# Nanobody design against a RelE/ParE family toxin

The target is a type II toxin-antitoxin system RelE/ParE family toxin from Xanthomonadaceae.

Target sequence: MIIGKAQEKELAAFPKSIRNQFLRSLEMVEVGLVPALEHEKLKAAGKGVIELKIKGSPAYRCMYVIRKNGDVVVLHSTRKTTEGQDRKLVGTTSERLKQLGPDR

Starting nanobody, numbered sequentially: EVQLVESGGRLVRTGGSLRLSCAASGFTSNIIRSGWFRQAPGKEREVVAAIRNSTGKTWHADFVKGRFTISRDNAKNTVYLQMNSLKPEDTAVYYCAATGENGRGYINTYAYWGQGTQVTVSS

Backbone model:
């Protein structure tokens, strides 16, 4: 599982229980399992991007991708404070996916 | 292709221990992840434990945490499930499974399955 410096900072800003729930689901994905948290494809951010969801007030999101070598790469995590589609969430995730380069 | 063969299932008493083995053969270099699943009569198949072959990173279901341990012998292409403190509710057919080389973007990529080994835990 790959979590960059920026992504570590984003997760560290969450309450401990929220961060641990995301990490638990990402560990499941790392071994080829369906994550325990609610999740959806986030096609607007790029091919293969999955959005993990923790609902509530506030709500939280964590986006990841699985590379061909099986690496789970965390792209972006954020607290969701706006309703509807979030252009900023999608844009940040998409840019960080592009930064990984081609899936080789 | 990849072939998986489980062994070691038998009748044991409550509180006992048992080690299951899963030998892999064929194009085993393509296996990225291995796992143990189980299915009791009338119940859906459930994941017990999983391991990523390259890193040794493991995952265990909460209902077996502290009692079961998945491990791998890289030299033998064999995955193990050490089962301790067995309970009657652990009675099931245990299946070994593995993911293939096309794991990108696929959450449910366990494509290779053994035929299963029966574990029965008596009172």
């Amino acid at each position: 599982m790959i979590i960059g410096k920026a992504q570590e900072k984003e997760l560290a800003a969450f309450p401990k229980s929220i961060r641990n729930q995301f990490l638990r689901s990402l560990e499941m994905v790392e071994v080829g399992l369906v994550p325990a948290l609610e999740h959806e494809k986030l096609k607007a951010a790029g091919k293969g991007v999955i959005e993990l969801k923790i609902k509530g007030s506030p709500a939280y999101r964590c986006m990841y991708v699985i590379r061909k070598n099986g690496d789970v790469v965390v792209l972006h995590s954020t607290r969701k404070t706006t309703e509807g589609q979030d252009r900023k969430l999608v844009g940040t995730t998409s840019e960080r996916l592009k930064q990984l380069g081609p899936d080789r | 292709e990849v072939q998986l063969v489980e062994s070691g299932g038998r009748l044991v008493r409550t509180g006992g221990s048992l080690r299951l083995s899963c030998a892999a053969s064929g194009f085993t270099s393509n296996i990225i992840r291995s796992g143990w699943f189980r299915q009791a009569p009338g119940k859906e198949r459930e994941v017990v434990a999983a391991i990523r072959n390259s890193t040794g990173k493991t995952w265990h279901a909460d209902f077996v945490k502290g009692r079961f341990t998945i491990s791998r012998d890289n030299a033998k292409n064999t995955v193990y499930l050490q089962m301790n403190s067995l309970k009657p509710e652990d009675t099931a057919v245990y299946y070994c499974a593995a993911t293939g080389e096309n794991g990108r973007g696929y959450i449910n990529t366990y494509a290779y399955w053994g035929q299963g080994t029966q574990v029965t835990v008596s009172s």

All structures and binding outcomes here are computed predictions, not measurements.

## 1. R to Y at position 104

The binder's R104, in CDR3, lies against the target's like-charged K68. With tyrosine here, binding is predicted to stay flat. Y104 contacts target K47 instead, suggesting that the repulsion costs little. The starting design remains the current lead.

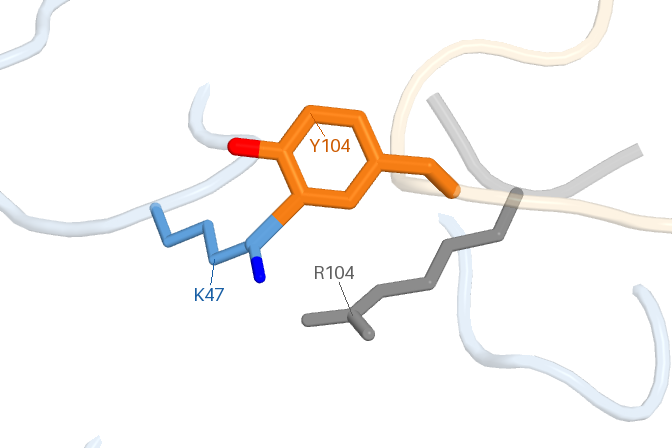
R to Y at position 104 near target K47, with the old binder overlaid on the new pose, the old side chain gray, the new orange and the target blue. Only one of the repeated predictions is pictured each time, with dashes for its possible hydrogen bonds; the text follows the consensus of the predictions, so the two can differ.

## 2. R to K at position 104

This mutation keeps the positive charge beside target K68. Scoring suggests unchanged binding. K104 makes no lasting target contact, so the original one appears dispensable.

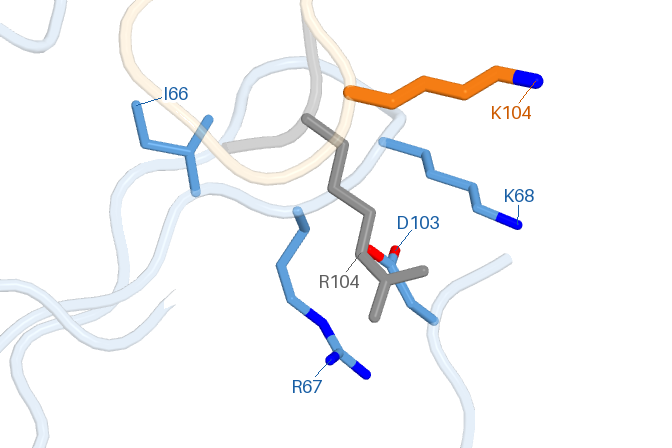
R to K at position 104, with target I66, R67 and K68.

## 3. I to V at position 107, N to S at 108, Y to F at 110

In CDR3, I107 contacts target V34 and P35, N108 grazes V34, and Y110 touches G32 and hydrogen-bonds to the V31 backbone. In predicted binding, the combination is neither a gain nor a loss. V107 adds target L33, while S108 and F110 meet G32. This packing may offset losing the hydrogen bond and binder D62's salt bridge to target R24.

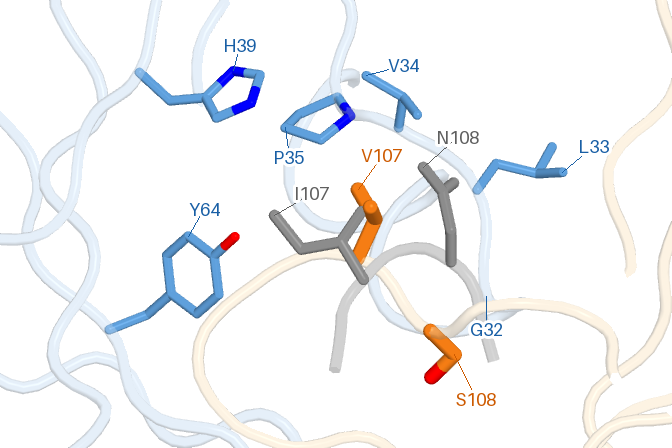
I to V at position 107 and N to S at 108, with target G32 through P35.

## 4. R to I at position 33, W to G at 59, I to F at 107

R33 in CDR1 covers target E30 through G32, W59 in CDR2 covers R24, M28, V31 and L33, and I107 meets V34 and P35. Per the model, binding moves downward, and the binder cannot be placed reliably. Losing tryptophan's broad nonpolar surface is a plausible cause, though it is not isolated here.

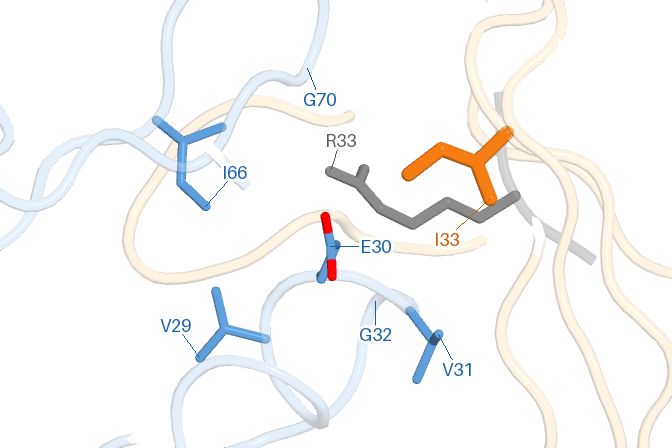
R to I at position 33, with target V29 through G32.

## 5. Y to F at position 110

The binder's Y110, which hydrogen-bonds to target V31, loses its hydroxyl. The variant shows no change in computed affinity. The bond disappears but the ring stays on target G32, suggesting that packing matters more.

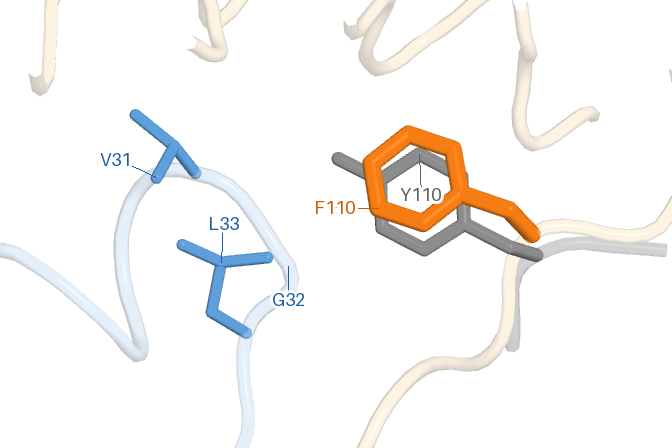
Y to F at position 110, with target V31, G32 and L33.

## 6. R to L at position 33

Besides its packing, binder R33 hydrogen-bonds to the backbone of target E30 and G70. Leucine registers no predicted change from the current lead. It touches only target V31, while binder I32 picks up target N69. Arginine's hydrogen bonds seem to offer little net benefit.

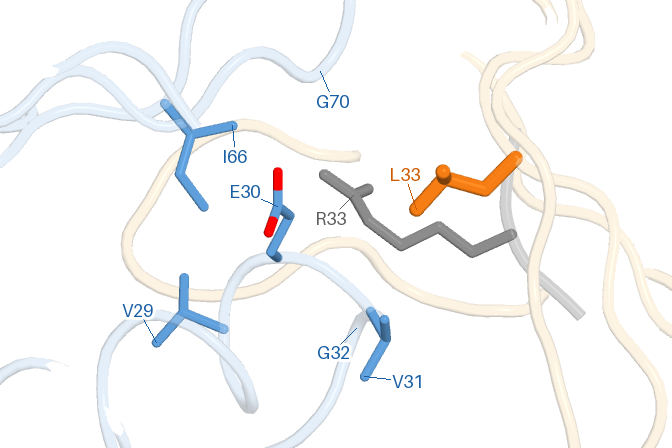
R to L at position 33, with target E30, V31 and G70.

## 7. R to Y at position 52

R52 in CDR2 forms a salt bridge with target D71 and hydrogen-bonds to the backbone of N69 and G70. If tyrosine replaces it, binding is expected to go down. No dependable pose emerges, probably because a neutral ring cannot match arginine's charge and hydrogen-bond donors at this turn.

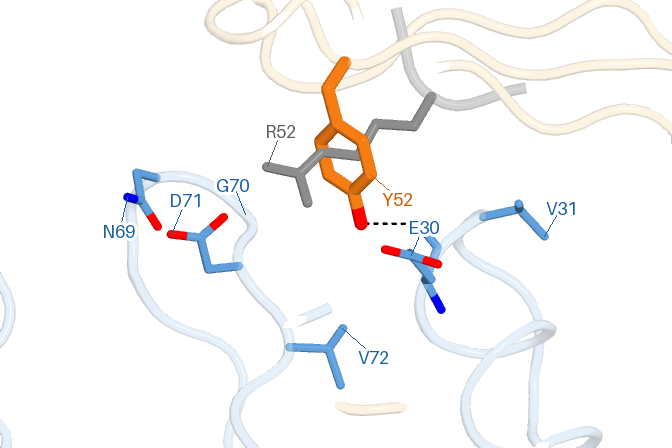
R to Y at position 52, with target N69, G70 and D71.

## 8. R to Y at position 33

Binder R33 lies over target E30, V31 and G32, where a helix ends. Scoring tyrosine here suggests better binding, and this variant becomes the current lead. Y33 keeps that packing without the hydrogen bonds, while binder A50 gains target L33 and binder K57 gains E30. A rigid, flat ring may cover the helix end better than a flexible chain.

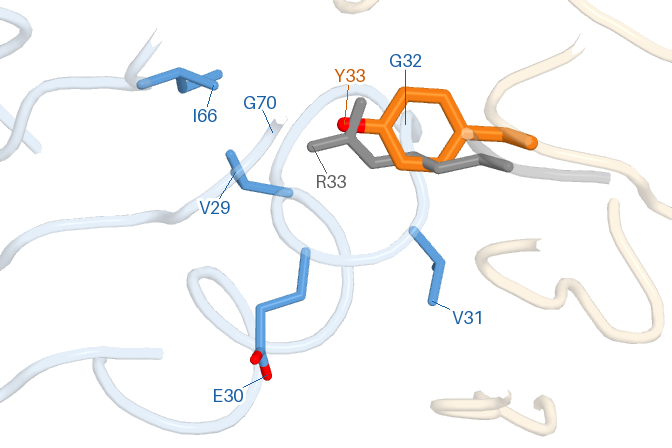
R to Y at position 33, with target E30, V31 and G32.

## 9. A to W at position 50

The small A50 in CDR2 rests against target V31 and L33. For predicted binding, tryptophan is a large step backward. The model finds no trustworthy pose, likely because the bulky ring does not fit where the proteins approach so closely.

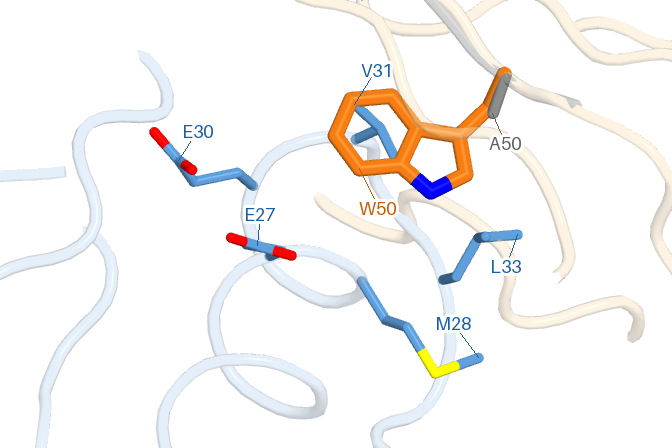
A to W at position 50, overlaid on the earlier design's pose, with target M28, V31 and L33.

## 10. Y to G at position 106, I to V at 107, N to S at 108

In the current lead's CDR3, Y106 contacts target K41 and I50, I107 only brushes V34, and N108 meets G32. Modelled binding moves neither up nor down. G106 and V107 skim target V34, and S108 has no stable partner. The contacts do not explain why losing the ring is tolerated.

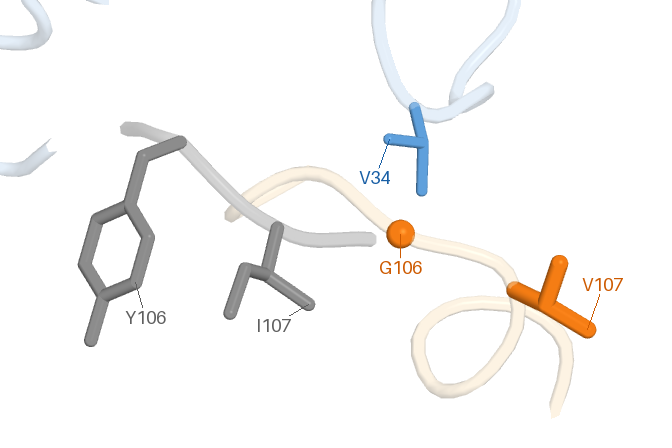
Y to G at position 106 and I to V at 107 near target V34, with the old binder overlaid on the new pose.

## 11. Y to K at position 33

Lysine replaces the binder ring covering target E30 through G32. This variant shows a large loss in predicted affinity. K33 keeps those contacts and hydrogen-bonds to the target's V29 and E30 backbone, but binder A50 loses target L33 and binder K65 nears the like-charged target R24. Since arginine and leucine perform alike here, burying lysine's more concentrated charge may be the problem.

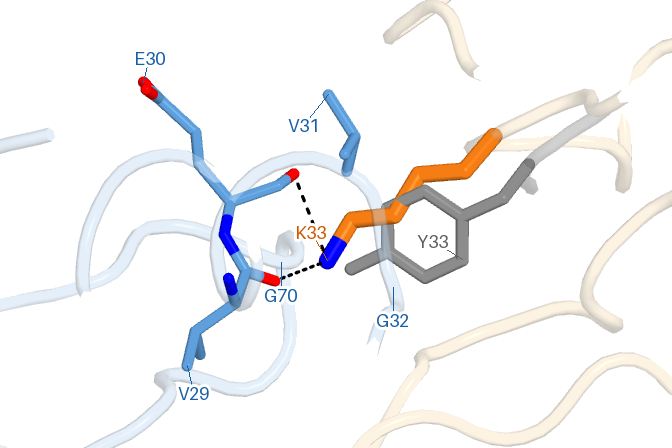
Y to K at position 33, with target V29 through G32.

## 12. N to V at position 102

N102 in CDR3 has no consistent target contact. Valine registers a predicted improvement and joins Y33 in the current lead. It settles against target G70, where the absence of a side chain probably lets a compact nonpolar group come close.

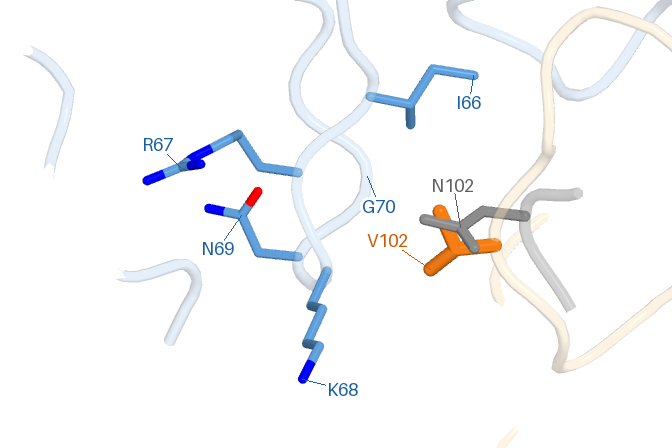
N to V at position 102, with target I66 through G70.

## 13. I to F at position 107

Binder I107 only grazes target V34. If it becomes phenylalanine, predicted binding stays flat. The ring finds no steady partner, suggesting that this position contributes little.

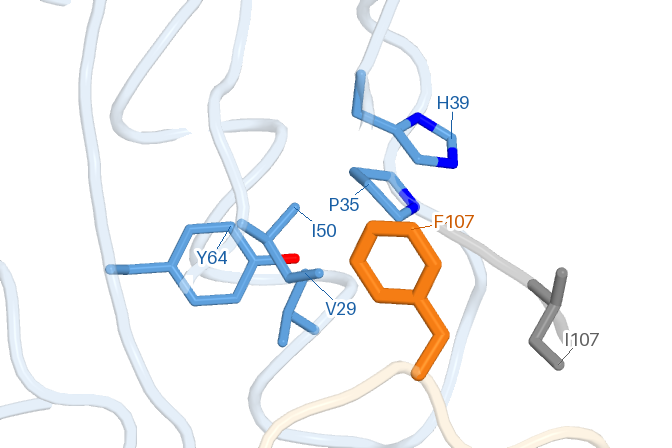
I to F at position 107 with target P35, H39 and Y64, the old binder overlaid on the new pose.

## 14. A to F at position 50, I to L at 107, Y to L at 110

Binder A50 contacts target V31 and L33, I107 brushes V34, and Y110 bonds to V31 while covering G32 and L33. Scoring suggests poorer binding. F50 and L107 keep their positions' contacts, but L110 disengages and binder V102 leaves target G70, despite gains elsewhere at target R24 and H39. Either the lost ring at 110 or crowding at 50 could be responsible.

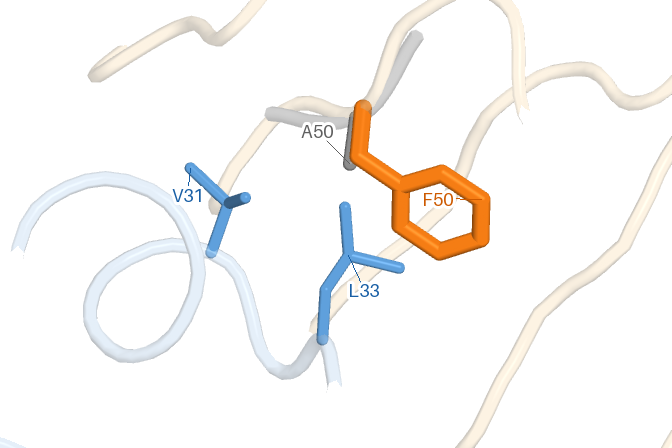
A to F at position 50, with target V31 and L33.

## 15. K to Q at position 57, G to Y at 105, I to W at 107

K57 in CDR2 forms a salt bridge with target E30. In CDR3, G105 lightly touches target V34, P35, H39, Y64 and I66, and I107 skims V34. In predicted binding, this set is a step backward. Q57 trades the salt bridge for a hydrogen bond, Y105 meets target K41 and G48, and W107 rests on V34. Binder R104 also approaches target K47, so poorer charge pairing may outweigh the added packing.

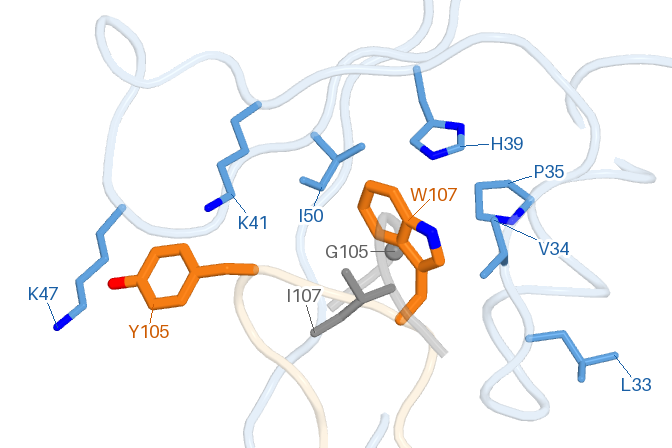
G to Y at position 105 and I to W at 107 with target V34, K41 and K47, the old binder overlaid on the new pose.

## 16. G to F at position 103, Y to F at 106, T to P at 109

In CDR3, G103 and T109 make only glancing contact with target I66 and G32 respectively, while Y106 lies on K41 and I50. Per the model, binding moves upward, and all three mutations are kept. F103 spans target V29 and G32 through P35, F106 adds H39 and E40, and P109 sits on G32. Binder W59 and H60 also engage target R24. Burying the nonpolar loop and stiffening CDR3 may both help, but no mutation is tested alone.

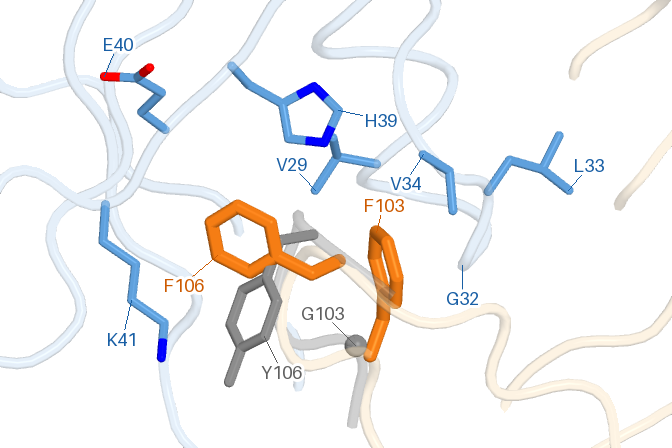
G to F at position 103 and Y to F at 106, with target V29, G32 through V34, and H39 through K41.

## What this target wants from a binder

The best design carries Y33, V102, F103, F106 and P109. It is predicted to bind far better than the start, with a confidently modelled interface.

Final sequence: EVQLVESGGRLVRTGGSLRLSCAASGFTSNIIYSGWFRQAPGKEREVVAAIRNSTGKTWHADFVKGRFTISRDNAKNTVYLQMNSLKPEDTAVYYCAATGEVFRGFINPYAYWGQGTQVTVSS

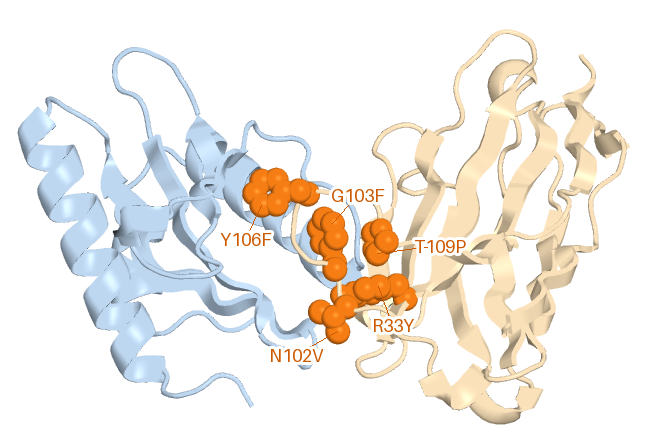
The final complex, with the target pale blue, the binder pale orange and side chains that differ from the start as orange spheres.

The predictions favor nonpolar coverage of the target's helix end and loop, V29 through P35. On the binder, that means tyrosine at 33, a small residue at 50, an aromatic ring at 110 and probably tryptophan at 59. Valine at 102 extends the packing to target G70, and F103, F106 and P109 are favored as a group.

Around this patch, the predictions favor complementary charges: binder R52 against target D71 and, less certainly, binder K57 against target E30. Binder positions 104 and 107 tolerate the single mutations tried without benefit. The models argue most strongly against lysine at 33 and tryptophan at 50, and also against giving up the arginine at 52.